The site chosen on the bacterial divalent-cation tolerance protein CutA poses an awkward chemical problem. Its strands and loops are rich in carboxylates and exposed backbone groups, which a binder must compensate for any water it displaces. Tyrosines, a proline and aliphatic helix residues offer only scattered nonpolar surface.

Target sequence: MLVVSCTVPSVEVAQAISRVVVMEGLCACVNQIPNVVSYYVYEGEFCEDEELLLLMKTSEQNYQALEARLKELHPYDVPEIIASPITEGSPEYLSWMKSTLK

Starting design, an 80-residue minibinder: GKSALEKAFDDFFEKNKKSVRRSRKKYRKLFEEVLAETGGDIDRAIEYFERLIERRKRQGSQDWVVIFATKMIKELRERQ

A model of the two together, with the target as the first chain:
Amino acid sequence: MLVVSCTVPSVEVAQAISRVVVMEGLCACVNQIPNVVSYYVYEGEFCEDEELLLLMKTSEQNYQALEARLKELHPYDVPEIIASPITEGSPEYLSWMKSTLK
Amino acid sequence: GKSALEKAFDDFFEKNKKSVRRSRKKYRKLFEEVLAETGGDIDRAIEYFERLIERRKRQGSQDWVVIFATKMIKELRERQ
């Protein structure tokens, strides 16, 4: 099981992505965290942007389909899409995830 | 830009410069498709964007394409 982190530029994008990936069974759950400030250098310019962070819970089996779907739905040329393994989790919650995912 | 459609897109980019900074290639690619399909005609471009919005909403999607198309229709209607 994976937690996939993806930042988005607005609530509208966050909602659109979250509805689609949950309804299509690509993610069991998506958390939306507002008021994230992102610092980075892009094309030689220091940037400070307000974003939202999506934490998406999914399976290794669904990761490639999820990544492809995110790239379609996301406005960025190169969106932040990174995955971390869930090394520990409550058995009841992990079982629920497995039952919901396609 | 030479056409009114191209000028509207340039204005969209200037008005939204910060928010589109990481999306330039995707917006330009979609705009170039609209320009090719409509020949730069404002009325045809509005119709194209309206159809695009309708198709995406039938699929249950309100993604970045819908947001872009909505903003472009607003810009184009100011030029009619």
């Amino acid at each position: 099981m994976l937690v996939v982190s993806c930042t988005v530029p607005s609530v509208e994008v966050a909602q659109a992505i979250s509805r689609v990936v949950v309804m299509e069974g690509l993610c069991a759950c998506v958390n939306q965290i507002p008021n994230v400030v992102s610092y980075y250098v892009y094309e030689g310019e220091f940037c400070e942007d307000e974003e939202l962070l999506l934490l998406m819970k999914t399976s290794e089996q669904n990761y490639q389909a999820l990544e492809a779907r995110l790239k379609e739905l996301h406005p960025y040329d190169v969106p932040e899409i990174i995955a971390s393994p869930i090394t520990e989790g409550s058995p009841e919650y992990l079982s629920w995830m497995k039952s919901t995912l396609k | 830009g030479k056409s009114a459609l191209e000028k509207a897109f340039d204005d969209f980019f200037e008005k939204n410069k910060k928010s589109v900074r990481r999306s330039r290639k995707k917006y330009r690619k979609l705009f170039e498709e609209v320009l090719a399909e409509t020949g730069g005609d404002i009325d045809r471009a509005i119709e194209y964007f309206e159809r695009l919005i309708e198709r995406r909403k039938r699929q249950g999607s309100q993604d970045w394409v819908v947001i872009f198309a909505t903003k472009m229709i607003k810009e184009l209607r100011e030029r009619q």

All structures and binding outcomes here were computed rather than measured. Each trial altered the working design, the best one so far, and was compared with it. Replacements always refer to the binder.

## Trial 1: Positions 58 and 64

R58->E/W64->F changed a residue without steady target contact and a tryptophan that packed on target L73, H74 and P75. The variant performed about equally in silico and was not kept. F64 retained the packing but lost the hydrogen bonds to the target's E72 and H74 backbone, suggesting that those were dispensable.

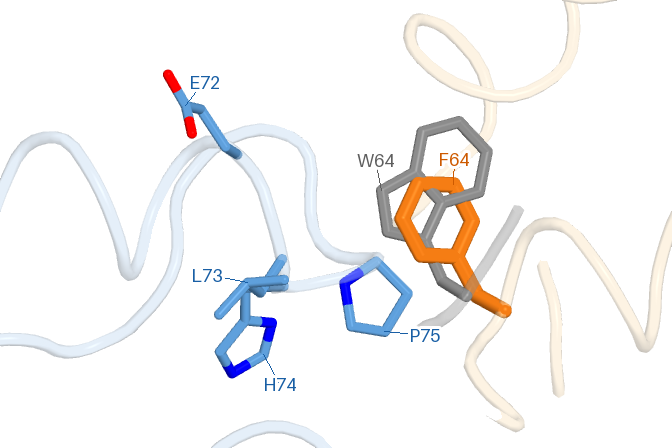
W64->F beside target E72 to P75, with the old side chain gray, the new one orange and target residues blue. Here and below, any dashes link polar atoms that lie close in one sampled model; some don't hold up in repeat predictions, and the text doesn't count them.

## Trial 2: Positions 18, 22 and 24

In K18->L/R22->K/R24->F, K18 had only grazed the target, whereas R22 packed on target Y40 and Y76 and paired with E51, and R24 paired with target E43. The variant underperformed in silico, with no reliable binding geometry. Lysine lacks arginine's flat guanidinium and phenylalanine cannot form a salt bridge, so either might have contributed.

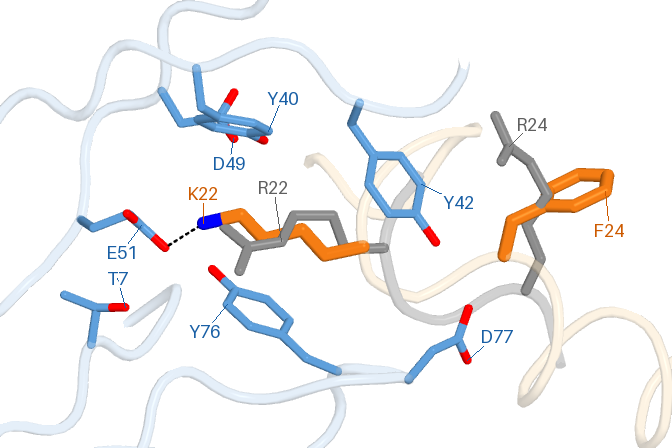
R22->K/R24->F with target Y40, E51, Y76 and D77.

## Trial 3: The arginines and K25

R22->Y/R24->A/K25->R replaced the same arginines and a lysine whose backbone bonded to target D77. This underperformed severely in silico. No dependable complex emerged, plausibly because neither tyrosine nor alanine could pair with the target's glutamates.

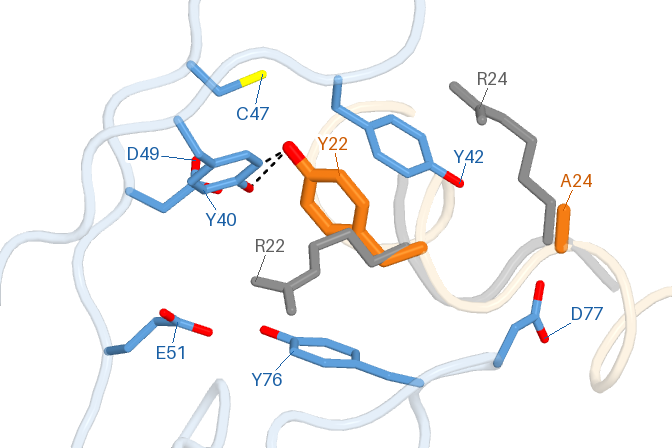
R22->Y/R24->A with target Y40, E51, Y76 and D77.

## Trial 4: Early in helix 1

F12->W/S19->E involved residues with no steady target contact. The pair outperformed the working design in silico and was carried forward. Neither new residue engaged the target, but binder I67 now packed on target E12 and V13. The benefit may have been indirect, through a shift in the binder's helices.

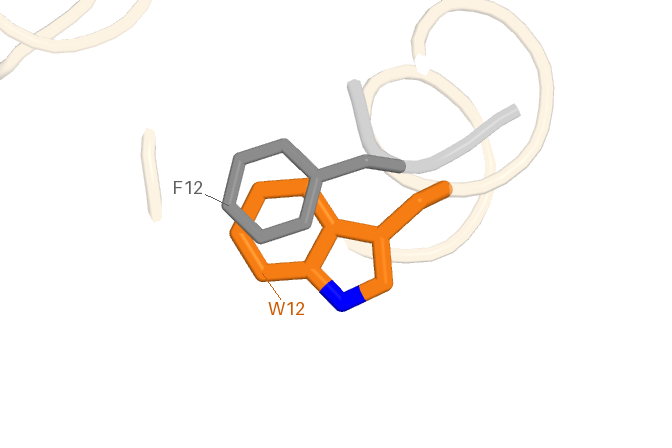
F12->W, with no target residue close enough to draw.

## Trial 5: Positions 23, 25 and 67

S23->I/K25->N/I67->V altered a serine bonded to the target's P75 backbone, the lysine against target D77, and the isoleucine on target E12 and V13. In silico it underperformed by a wide margin, and its placement was uncertain. Branched isoleucine might have crowded the P75 loop, though that replacement was not isolated.

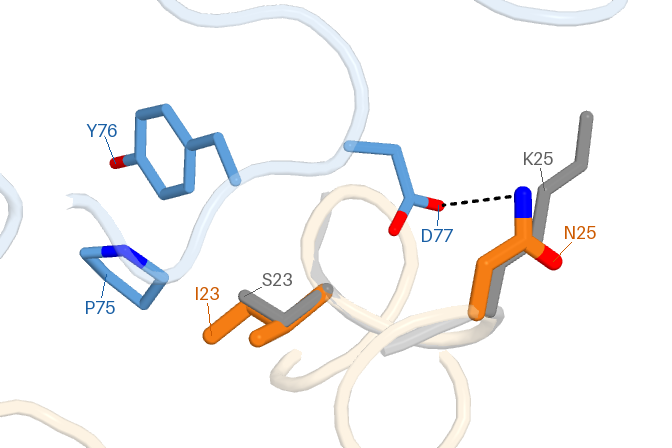
S23->I/K25->N beside target P75, Y76 and D77.

## Trial 6: Positions 23 and 63

S23->N/D63->E enlarged that serine and a loop aspartate resting on target L73. The result underperformed heavily in silico. N23 kept the backbone bond and added packing on target P75, but E63 left L73, binder R21 lost target Y42, and binder I67 lost its contacts. The larger side chains may have nudged the binder out of position.

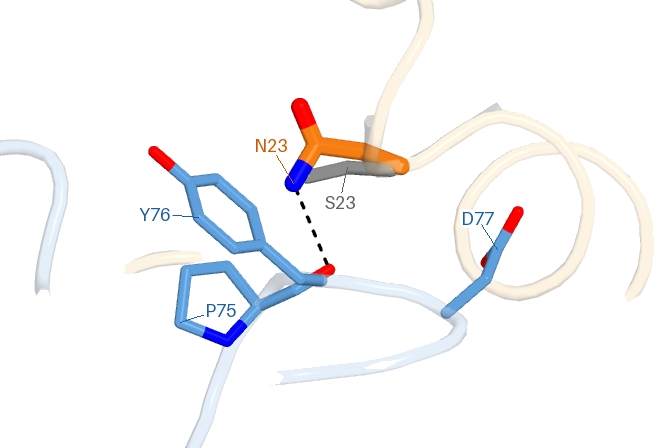
S23->N beside target P75, Y76 and D77.

## Trial 7: Positions 22, 23 and 67

R22->W/S23->P/I67->Y replaced the partners of target E51, P75 and V13, respectively. It greatly underperformed in silico, yielding no credible docking. Tryptophan removed a charge, proline could distort helix 1, and tyrosine added bulk, so several explanations were possible.

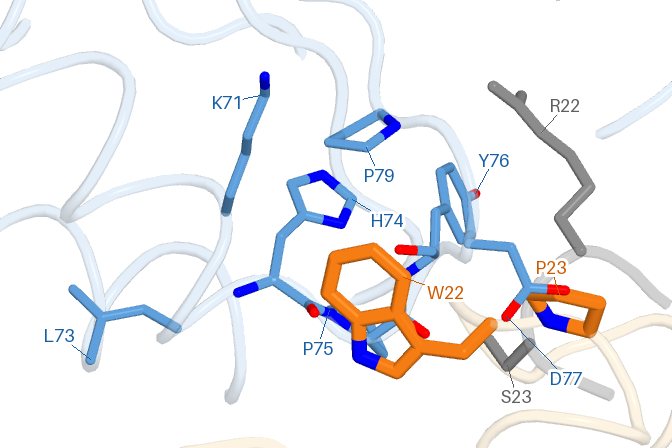
R22->W/S23->P laid onto the earlier pose, with target H74, P75, Y76 and D77.

## Trial 8: Positions 18, 23 and 25

K18->Q/S23->G/K25->D changed a lysine with no steady contact and the residues bonded to target P75 and D77. This combination outperformed in silico and became the working design. Q18 packed on target D49 and hydrogen-bonded to Y76 and the E50 backbone. G23 barely met the target, while D25 kept the backbone bond to D77 despite their like charges. Binder E19 gained packing on target P9 and P75, and binder R22 a bond to target Y40. Glycine perhaps let the helix settle closer, although credit could not be divided.

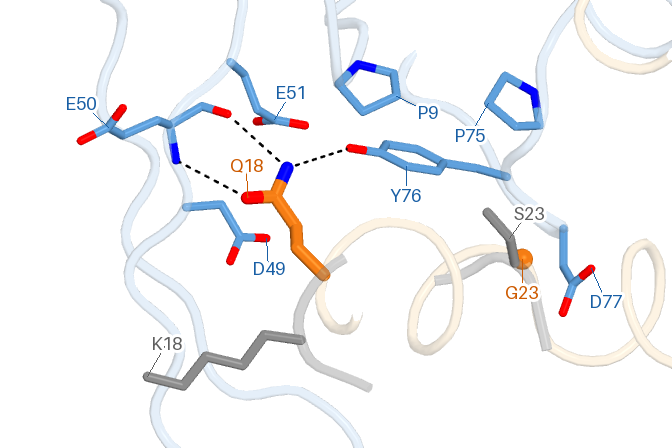
K18->Q/S23->G with target D49, E50, P75 and Y76.

## Trial 9: Positions 26, 27 and 60

In K26->A/Y27->R/G60->A, the lysine had bonded to the backbone of target K71, H74 and Y76, the tyrosine had packed on P75, and the glycine had skimmed R69. The variant underperformed drastically in silico and could not be placed confidently. Alanine cannot donate lysine's side-chain hydrogen bonds, a likely contributor.

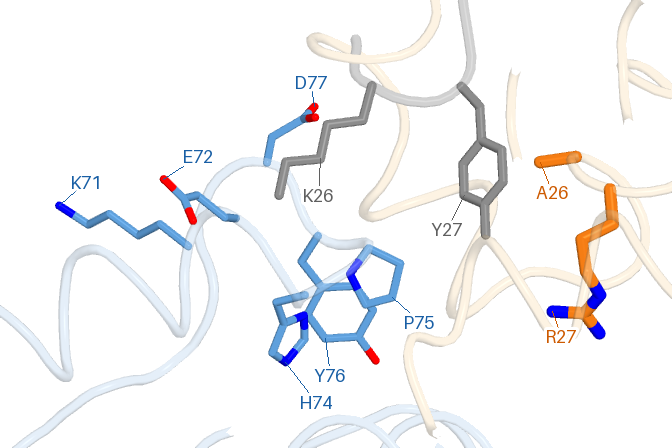
K26->A/Y27->R laid onto the earlier pose, with target K71, H74, P75 and Y76.

## Trial 10: Positions 18, 23 and 64

Q18->N/G23->H/W64->Y shortened the glutamine on target D49, enlarged the glycine near P75, and exchanged the ring on target L73 to P75. It markedly underperformed in silico, leaving the complex ill-defined. Since phenylalanine had been tolerated at 64, histidine's bulk or asparagine's shorter reach seemed likelier causes.

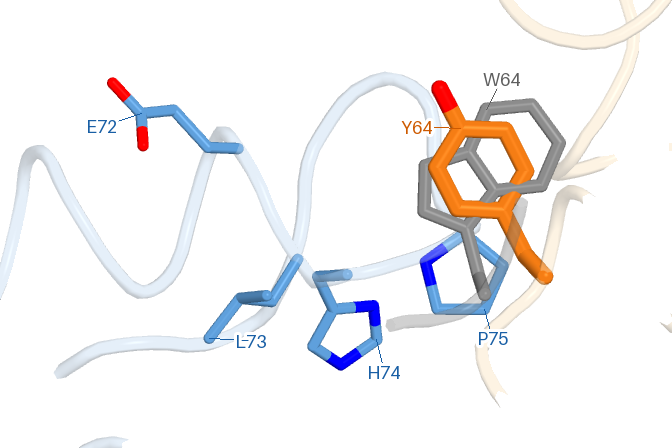
W64->Y beside target E72, L73, H74 and P75.

## Trial 11: Positions 26 and 59

K26->Q/Q59->A changed the lysine bonded to the target backbone and a glutamine without steady contact. The pair underperformed in silico. Q26 still bonded to the target loop but lost the K71 bond and the packing on P75 and Y76. A long, charged side chain probably suited the carbonyls at this target helix end better.

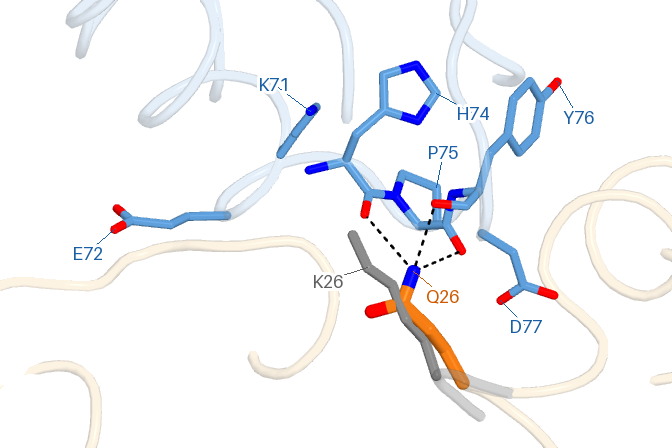
K26->Q with target K71, H74, P75 and Y76.

## Trial 12: Positions 21, 23 and 25

R21->K/G23->S/D25->P replaced an arginine engaging target Y40, Y42, C47 and D49, the glycine near P75, and the aspartate against D77. In silico, this underperformed substantially. K21 kept C47 and the D49 salt bridge but lost both tyrosines. S23 packed on target P75, and binder Q18 lost its contacts. P25 lost the backbone bond to D77, probably because proline has no amide hydrogen.

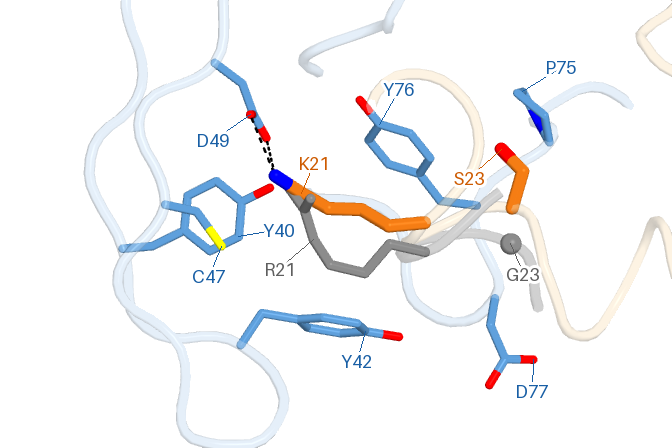
R21->K/G23->S with target Y40, Y42, D49 and P75.

## Trial 13: Tryptophans in helix 1

R21->W/Y27->W changed the same arginine and the tyrosine on target P75. The variant underperformed by a large margin in silico. W21 packed on target Y42 and C47 without the Y40 bond or D49 salt bridge, while W27 and binder Q18 lost contact. Packing alone apparently could not replace arginine's polar interactions.

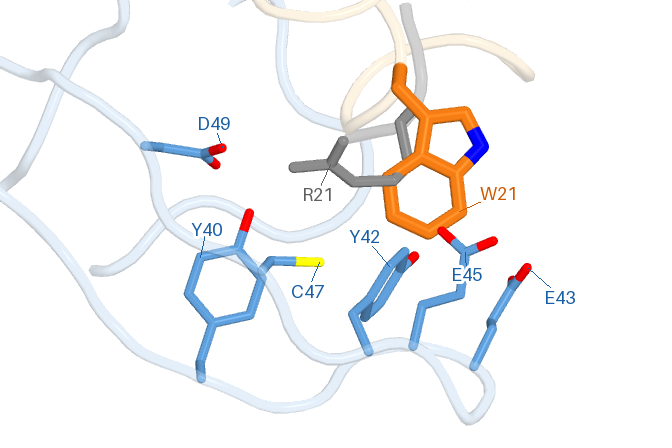
R21->W with target Y40, Y42, C47 and D49.

## Trial 14: Positions 24, 64 and 67

R24->Y/W64->T/I67->K replaced the residues on target E43, the L73 to P75 patch, and E12 and V13, respectively. It underperformed sharply in silico. Y24 lost the salt bridge, T64 bonded to the target's E72 backbone but missed P75, and K67 made no steady contact. Losses at both ends of the interface probably added up.

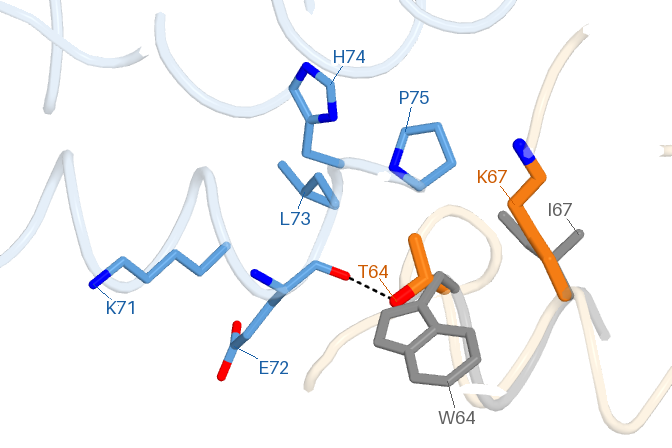
W64->T/I67->K with target K71 to P75, the old binder laid onto the new pose.

## Trial 15: The loop and helix 3

S61->N/Q62->Y/I67->V altered a serine bonded to target R69, a glutamine brushing target A16 and V20, and the isoleucine on target E12 and V13. The trio outperformed in silico and was adopted. N61 and V67 preserved those contacts, and Y62 remained peripheral. Binder K71 gained packing on target E12, perhaps given room by valine, while binder Q18 lost its bond to target E50. Valine's presence here suggested that it had not driven trial 5's decline.

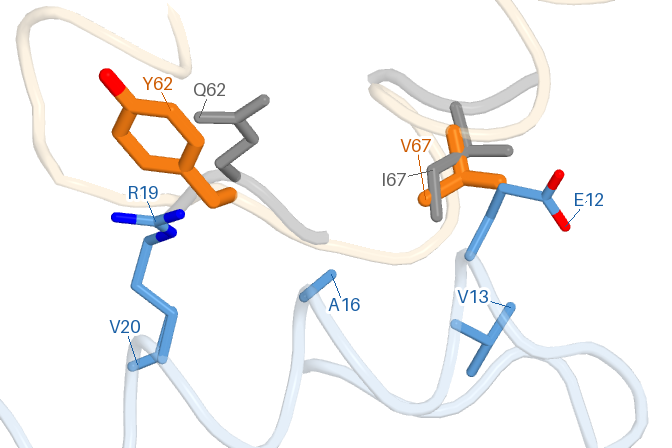
I67->V/Q62->Y with target E12, V13, A16 and V20.

## Trial 16: Positions 31 and 79

F31->L/R79->L changed residues with no steady hold on the target. It underperformed in silico. Neither leucine made contact, while binder Y27 lost target P75 and binder G60 lost its backbone bond to target R69. Altered packing within the binder was a possible cause.

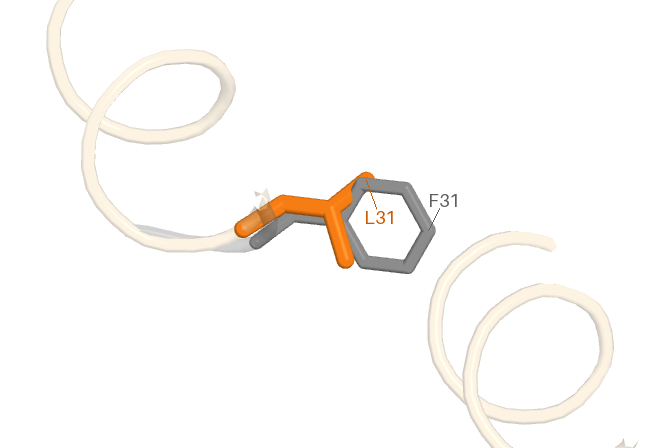
F31->L, with no target residue within drawing range.

## Trial 17: Positions 18, 19 and 67

Q18->G/E19->S/V67->K replaced residues touching target E48 and D49, P9, and E12 and V13, respectively. The variant underperformed steeply in silico. None of the new residues held the target, and binder K26 and Y27 lost their packing on P75. Glycine and serine probably lacked reach, and lysine again seemed ill-suited to the V13 patch.

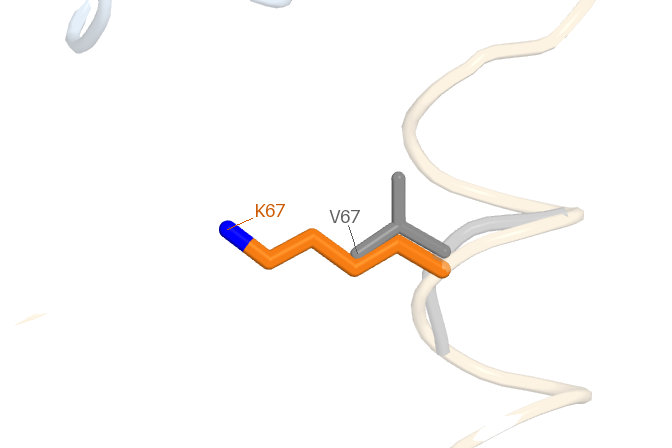
V67->K, the old binder laid onto the new pose, with no target residue close enough to draw.

## Trial 18: Positions 31, 51 and 74

F31->L/R51->A/K74->E changed a residue in each binder helix, none in steady target contact. This underperformed severely in silico. The new residues made no contact either, yet binder Q18 lost packing on target D49, binder E19 left P9, and binder G60 left R69. The contacts did not explain why these indirect changes cost so much.

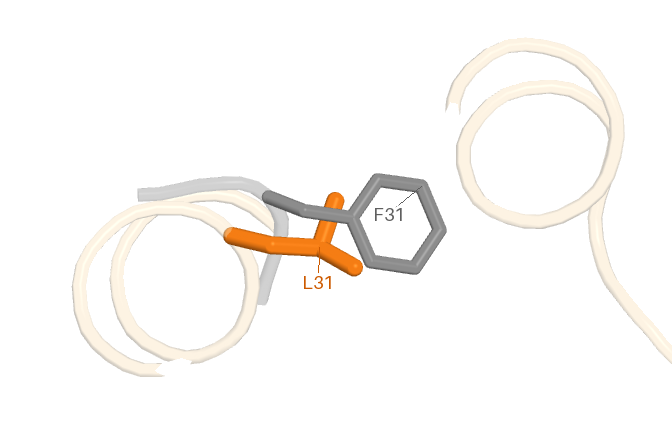
F31->L, with no target residue near enough to show.

## What the target wants

The best design came from trial 15 and far outperformed the start in silico, with a confidently predicted interface. It carried F12->W/K18->Q/S19->E/S23->G/K25->D/S61->N/Q62->Y/I67->V.

Final design: GKSALEKAFDDWFEKNKQEVRRGRDKYRKLFEEVLAETGGDIDRAIEYFERLIERRKRQGNYDWVVVFATKMIKELRERQ

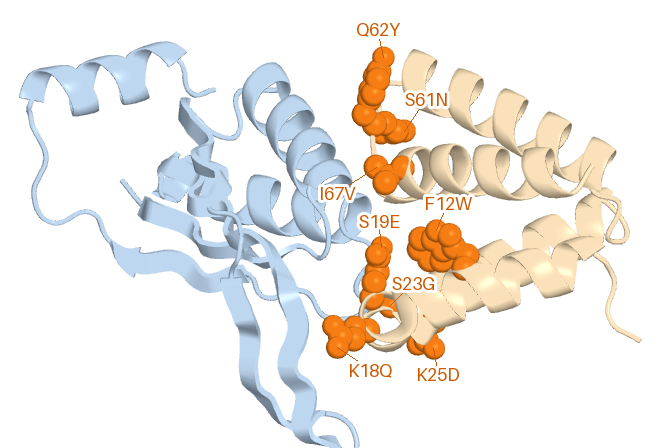
The final complex, target pale blue and binder pale orange, with side chains that differ from the start as orange spheres.

The predictions favor arginines at binder positions 21, 22 and 24, which in the final model paired with target E45, E51 and E43, with R21 and R22 also packing on tyrosines. They favor lysine at 26 for the target's exposed backbone, glutamine at 18 to reach D49, and glycine at 23. Position 25 appears to need its backbone bond to target D77 more than a positive charge.

For packing, they favor tyrosine at 27 on target P75, tryptophan or phenylalanine at 64 on L73 to P75, and valine or isoleucine at 67 on E12 and V13. Binder G60 and N61 add hydrogen bonds to target R69.

The predictions argue against bulk at 23, proline at 23 or 25, lysine at 67, trading the interface arginines for aromatics, and assuming that residues outside the interface are free to change. Because replacements came in groups, each single-position preference remains an inference.